# Reading a nanobody interface on an HPr domain

The target is an HPr domain-containing protein from Eubacteriales, and the sequence used here may be just one domain of it. The binding site is a largely helical surface with adjoining loops, mixing hydrophobic, polar and charged side chains.

Target sequence: MHKLKICFRQPEDITEFVDIVNQFEYDVDLKSGKNIVDAKSLLGVIAISKADGVELVIHSDECQELLDRLQSYARDRKIA

Starting nanobody: QVQLVESGGGLVQAGGSLRLSCAASGFTSDELLVRWYRQAPGKEREWVAAIFWIVGSTYYADSVKGRFTISRDNAKNTVYLQMNSLKPEDTAVYYCNVREFVGGRLINDYWGQGTQVTVSA

This is the structural model for those sequences.
């Protein structure tokens, strides 16, 4: 099980993220506090996307390809 | 059939307000991302604002935050862009764009014809 903090800066980040996650067979969730949504559900991801501290939870030990593809959504310092 | 009709553009003095409308109908999915873009003469098209139709979450470019508000009216199938405190730099053709998704996958990408907004000094 892998965890990664993520943020969505623009609406296309959300739609592209969901598309990427849907290419993998293992379960992937997004978590923010008490809320958990299926990361393969566009409506679920939209609903949680504005929360601070959104955390990706990957239910696989062998997930490096997914992690590599999601690097652009990893929580980064804001750049002007 | 899918229809996407923009309106509300015009000429306004700096400091004034306009409300743009994008009437969007005929879509088969509720998974819609509605966006406003603008293009000034000699410049590349730039994103302005967006709203996810069902959830209602909104996004804004930094250049318009606090001045522009995107909203929707379910009864009229219409998305609005309320533009306040307009500046000459906001002069552009404004385009409505709708991306339609099914099961999280993009299936259609529609553009309006554009509406001219001109802000005089």
């Amino acid at each position: 099980m892998h965890k990664l903090k993520i943020c969505f800066r623009q609406p296309e980040d959300i739609t592209e993220f969901v598309d990427i996650v849907n290419q993998f067979e293992y379960d992937v969730d997004l978590k923010s506090g008490k809320n958990i949504v299926d990361a393969k559900s566009l409506l679920g991801v939209i609903a949680i996307s504005k929360a601070d501290g959104v955390e990706l939870v990957i239910h696989s030990d062998e997930c490096q390809e997914l992690l590599d593809r999601l690097q652009s959504y990893a929580r980064d310092r804001k750049i002007a | 059939q899918v229809q996407l009709v923009e309106s509300g553009g015009g000429l306004v003095q700096a400091g004034g307000s306009l409300r743009l409308s994008c009437a969007a109908s005929g879509f088969t999915s509720d998974e819609l991302l509605v966006r406003w873009y603008r293009q000034a003469p000699g410049k590349e098209r730039e994103w302005v604002a967006a709203i996810f139709w069902i959830v209602g979450s909104t996004y804004y470019a930094d250049s318009v935050k606090g001045r522009f508000t995107i909203s929707r009216d379910n009864a009229k199938n219409t998305v609005y862009l309320q533009m306040n405190s307009l500046k000459p730099e906001d002069t552009a053709v404004y385009y409505c764009n709708v991306r339609e998704f099914v099961g999280g996958r993009l299936i259609n990408d529609y553009w309006g014809q554009g509406t001219q907004v001109t802000v005089s000094a």

Residues are numbered sequentially along each chain, without an antibody numbering scheme. All structures and binding outcomes here are computed, and none is measured.

At the start, the binder's F52 in CDR2 rests against target P11, I14, T15 and I46, while its T58 makes a backbone hydrogen bond to target K50. Each variant is built on and compared with the best design so far, called the template.

## L106R

Would L106R hurt the binder's grip?

Result: Yes, it is predicted to weaken binding. With arginine at this CDR3 position, the complex cannot be modelled reliably. The original leucine has no stable contact with the target, so contacts do not explain the loss.

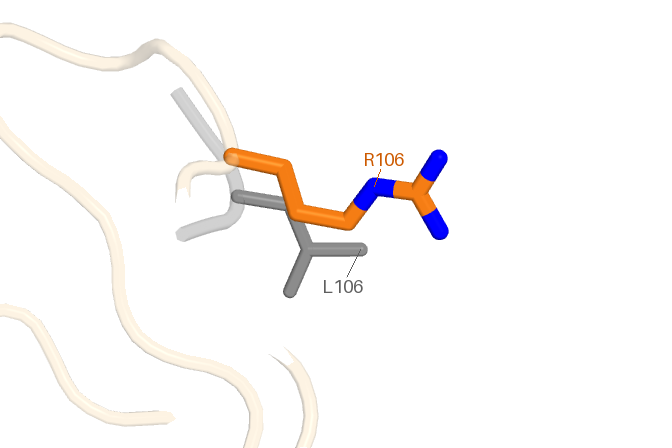
L106R with no target residue near enough to draw; close-ups show the old side chain in gray, the new in orange and target residues in blue. Here and below, any dashes link polar atoms that lie close in one sampled model; the text counts only contacts that most of the models share.

## V55L

Is V55L a favourable change?

Result: It is predicted to be neutral. In CDR2, valine touches target I46, and the longer leucine also reaches L43 and A47. Binder E31 meanwhile loses target L43, which may offset the extra hydrophobic contact.

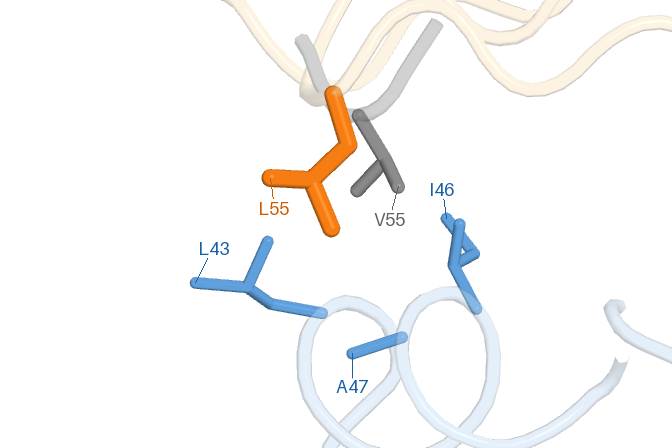
V55L beside target L43, I46 and A47.

## E31D

What is the expected effect of E31D?

Result: It is expected to diminish binding. The CDR1 glutamate lies against target L42 and L43, while the aspartate variant has no dependable pose. The charge is unchanged, so the shorter reach may be responsible.

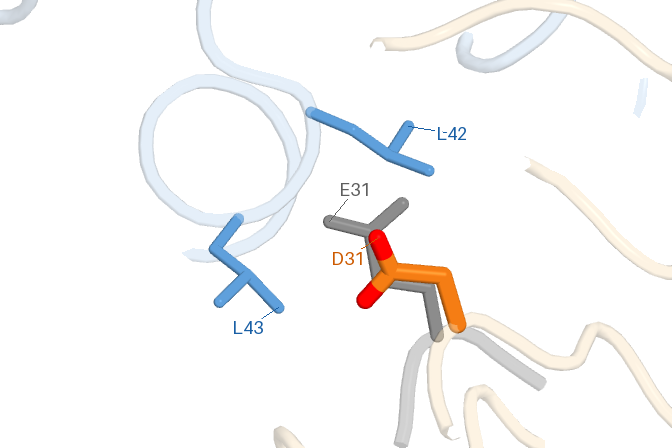
E31D beside target L42 and L43.

## R99L

After R99L, does the nanobody bind more or less avidly?

Result: Apparently neither; predicted binding is about the same. In this template, the CDR3 arginine only grazes target E12, and leucine makes no lasting contact. There seems to be little to lose here.

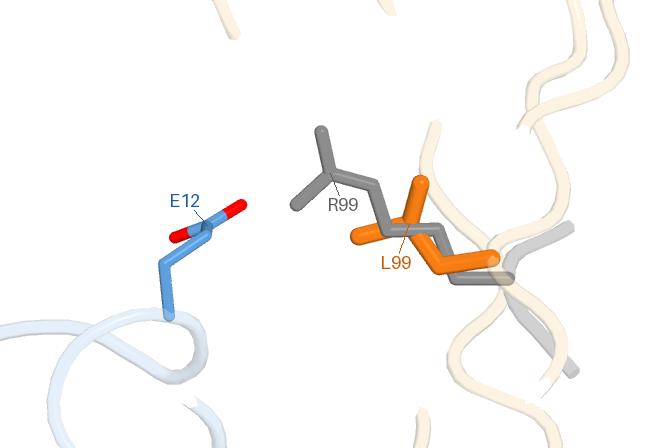
R99L near target E12.

## R35T

Would R35T loosen the complex?

Result: No, modelled binding holds steady. Threonine gives up the CDR1 arginine's salt bridge to target E12. Binder E31 also loses target L42 and L43, while binder Y59 gains target I14. The salt bridge appears dispensable in this setting.

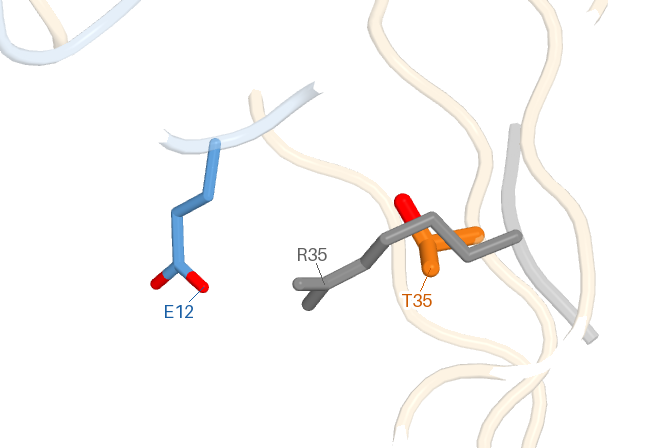
R35T near target E12.

## G104K

Does G104K favour binding?

Result: No, the prediction is unfavourable. This CDR3 glycine brushes target T15, V18 and L42, and lysine leaves the binder without a convincing pose. A long, charged side chain may fit poorly beside that partly hydrophobic patch.

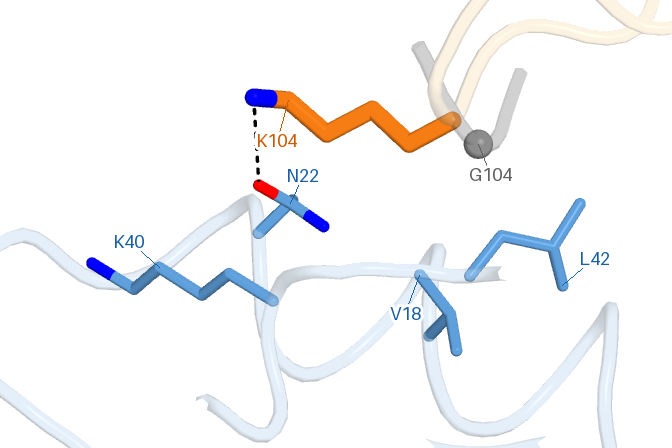
G104K among target V18, N22, K40 and L42.

## F101L

What should we expect from F101L?

Result: It is expected to enhance binding greatly, and it becomes the template. Phenylalanine in CDR3 touches target T15 and L42, whereas leucine keeps only T15.

Elsewhere, binder L33 gains target E12, binder V55 gains target L43 and binder R105 gains target D19, although binder E31 loses target L43. The smaller, more flexible side chain may let the surrounding loops settle better.

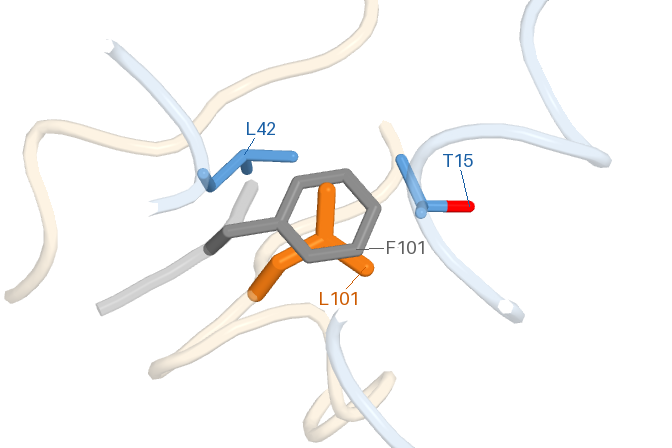
F101L beside target T15 and L42.

## Y59R

Does Y59R make binding more or less avid?

Result: Neither, by prediction. The CDR2 tyrosine rests on target P11 and K50. Arginine keeps K50 and hydrogen-bonds to target S49 and the I46 backbone, but puts its positive charge near that of K50.

Binder F52 loses target T15, binder V55 loses target L43, and binder G103 loses its backbone hydrogen bond to target N22. Gains and costs seem to cancel.

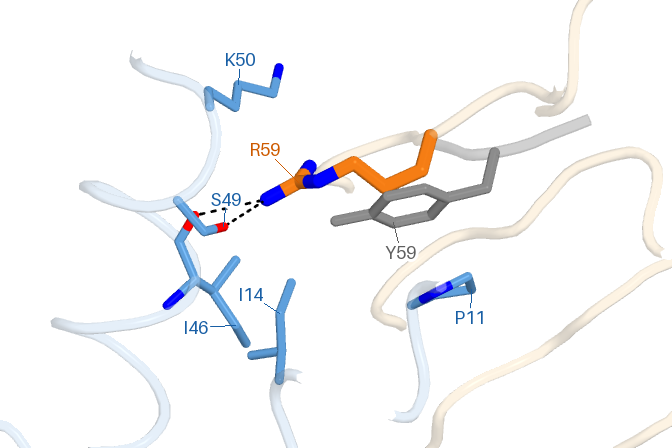
Y59R among target P11, I14, I46, S49 and K50.

## Y59N

Would Y59N weaken the binder's hold?

Result: Yes, weaker binding is predicted. Asparagine keeps target P11 but loses K50. Tyrosine and arginine both reach that lysine, suggesting that this position needs length more than an aromatic ring.

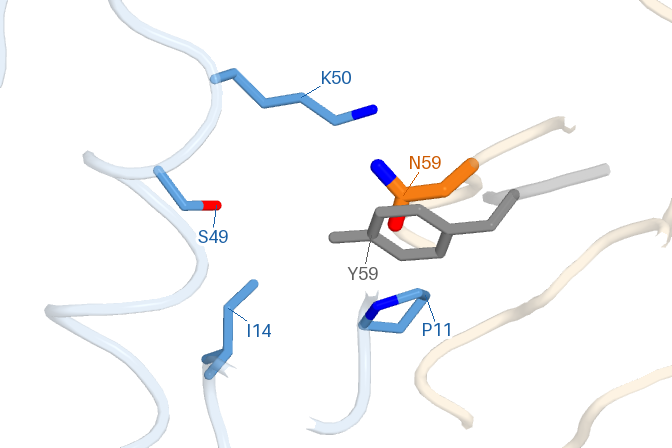
Y59N among target P11, I14, S49 and K50.

## G104N

Is G104N favourable for binding?

Result: Yes, it is predicted to be favourable, and it joins F101L in the template. Where glycine only skims the surface, asparagine nestles against target V18 and S41 and hydrogen-bonds to the L42 backbone. A compact, neutral amide seems to suit a space that lysine does not.

Binder L33 and R99 also gain contact with target T15, the arginine adding a hydrogen bond, while the bond from binder G103 to target N22 disappears.

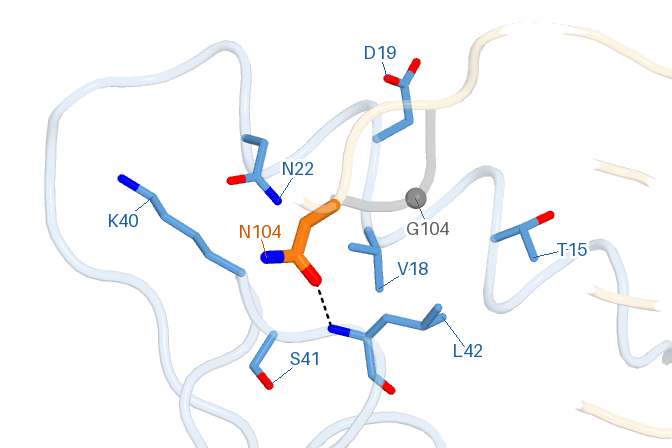
G104N among target T15, V18, D19, N22, K40, S41 and L42.

## L106R on the F101L/G104N template

What effect is expected from L106R in this setting?

Result: It is expected to diminish binding sharply. The leucine now lies against target E16 and D19, with a backbone hydrogen bond to D19. Despite those acidic neighbours, arginine finds no stable contact.

Binder N104 loses its hold on target S41 and L42, and binder R105 loses its salt bridge to target D19. New contacts from binder L101 and I107 do not compensate. Arginine fares worse in both templates, so it may disturb how CDR3 sits.

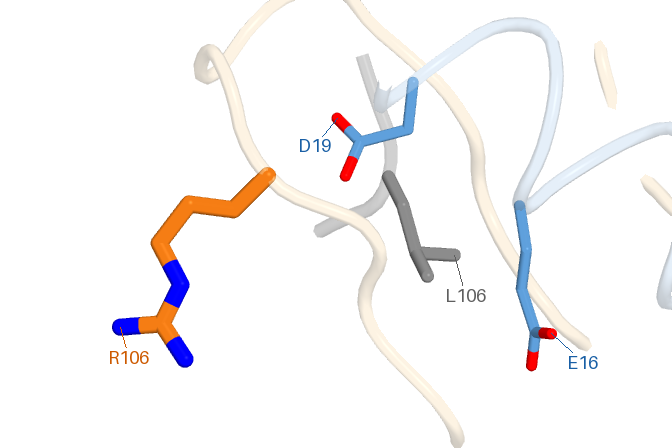
L106R near target E16 and D19.

## R99K

With R99K, is binding more or less avid?

Result: Less avid, the model suggests. In the current template, R99 hydrogen-bonds to target T15 and forms a salt bridge with E16. Lysine keeps the charge but neither interaction.

The pose shifts, with CDR2 gaining contacts such as target A47 and K50 while CDR1 loses target E12, T15 and L42. Arginine's reach and branched tip probably matter now that it is engaged, as it scarcely was when leucine was tolerated.

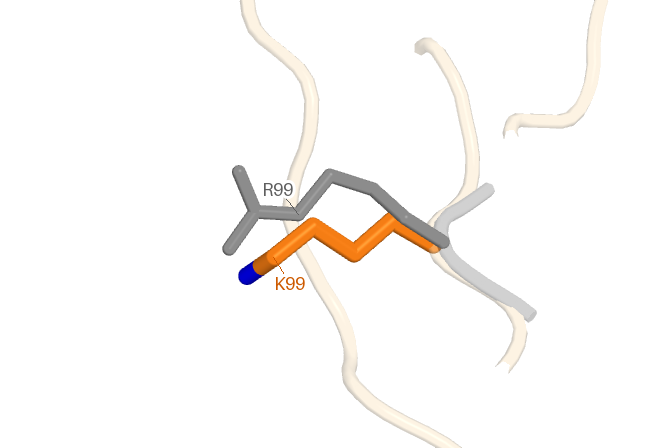
R99K with the two binders superposed and no target residue near enough to draw.

## R99N

Would R99N hurt the grip?

Result: Yes, binding is predicted to weaken. The short, neutral asparagine loses target T15 and E16. The binder shifts again, shedding the same CDR1 contacts while its W47 gains target Q10 and its V55 gains target A47 and K50. Polarity alone seems unable to stand in for arginine.

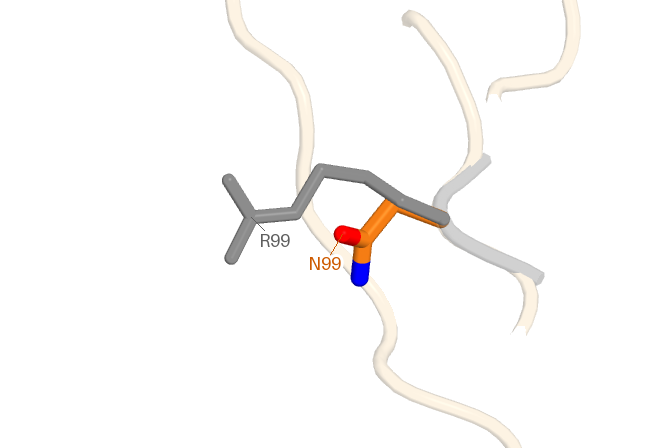
R99N with the two binders superposed and no target residue near enough to draw.

## I54L

Is I54L a helpful replacement?

Result: It is computed to be neither helpful nor harmful. The CDR2 isoleucine is at the fringe of target I46, while leucine leans on target L43. Either hydrophobic shape seems acceptable.

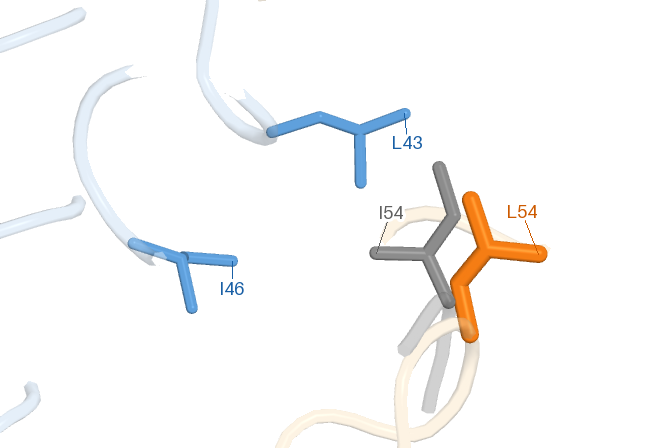
I54L beside target L43 and I46.

## L101F

What is L101F expected to do?

Result: It is expected to reduce binding severely. Leucine sits against target T15, and restoring phenylalanine yields no trustworthy pose. As in the earlier comparison, the bulky ring appears to suit this spot less well.

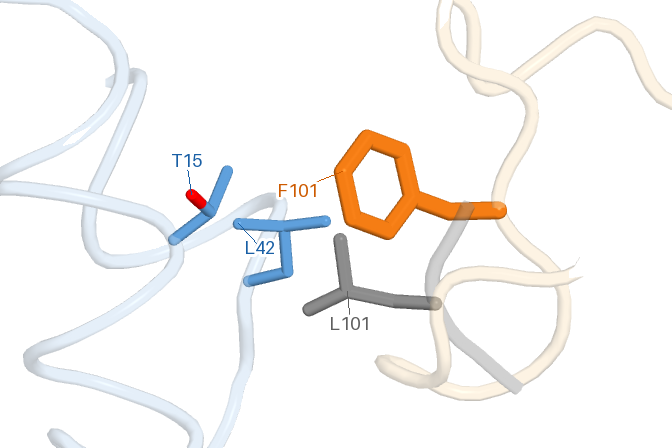
L101F beside target T15 and L42.

## L101G

After L101G, does the nanobody bind more or less avidly?

Result: Far less avidly, according to the prediction. Glycine removes the side chain that meets target T15, and the binder cannot be placed with confidence. Leucine's advantage over phenylalanine is therefore unlikely to be smallness alone, as some hydrophobic bulk seems necessary.

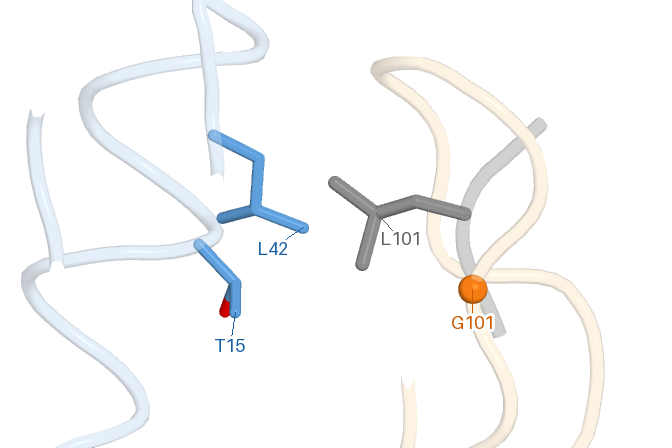
L101G beside target T15 and L42.

## L33V

Would L33V weaken binding?

Result: Yes, the predicted loss is large. This CDR1 leucine spans target P11, E12 and T15, while the valine variant has no reliable pose. Valine is also hydrophobic, but may be too short to bridge that stretch of helix.

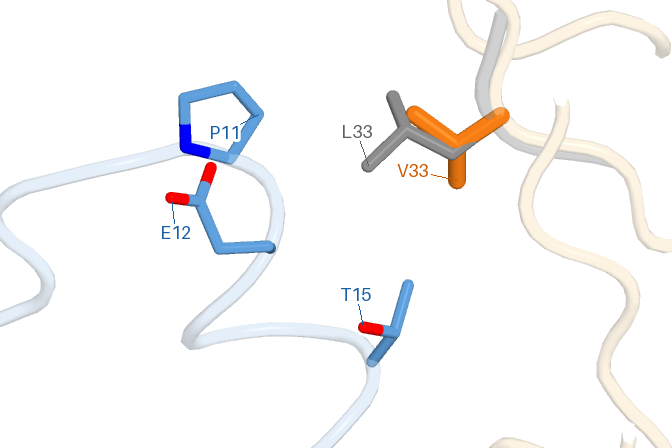
L33V superposed on the template's pose, beside target P11, E12 and T15.

## What this target wants

The best design overall is F101L/G104N. Its predicted binding is far better than that of the starting nanobody, and its modelled interface is moderately confident.

Final sequence: QVQLVESGGGLVQAGGSLRLSCAASGFTSDELLVRWYRQAPGKEREWVAAIFWIVGSTYYADSVKGRFTISRDNAKNTVYLQMNSLKPEDTAVYYCNVRELVGNRLINDYWGQGTQVTVSA

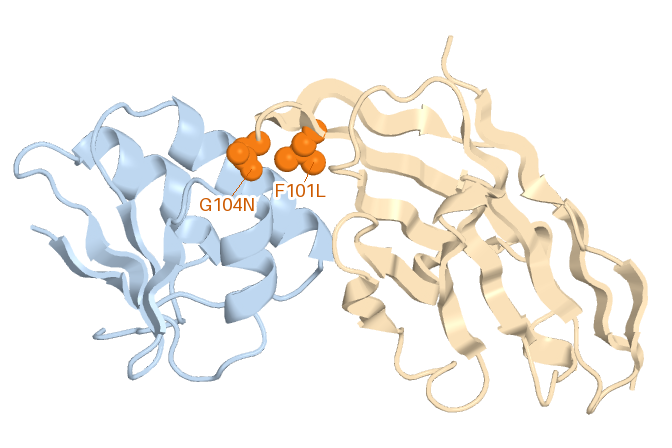
The final complex, with the target in pale blue, the binder in pale orange and the side chains that differ from the start as orange spheres.

The predictions favour medium-sized hydrophobic side chains around target T15, with leucine at binder positions 33 and 101. Binder F52 covers the neighbouring P11, I14 and I46, though it is never varied. At binder position 59 they favour a side chain long enough to reach target K50, and at 31, glutamate over aspartate beside target L42.

In CDR3, they favour asparagine at 104 to meet the target's L42 backbone, arginine at 99 for target T15 and E16, and leucine at 106 along target E16 and D19. Binder R105 adds a modelled salt bridge to that aspartate. Binder positions 35, 54 and 55 tolerate the replacements tried.

The predictions argue against shortening binder residues 31, 33 or 59, and against phenylalanine or glycine at 101. They also discourage replacing R99 once it is engaged, or adding lysine at 104 or arginine at 106, even with acidic target residues nearby.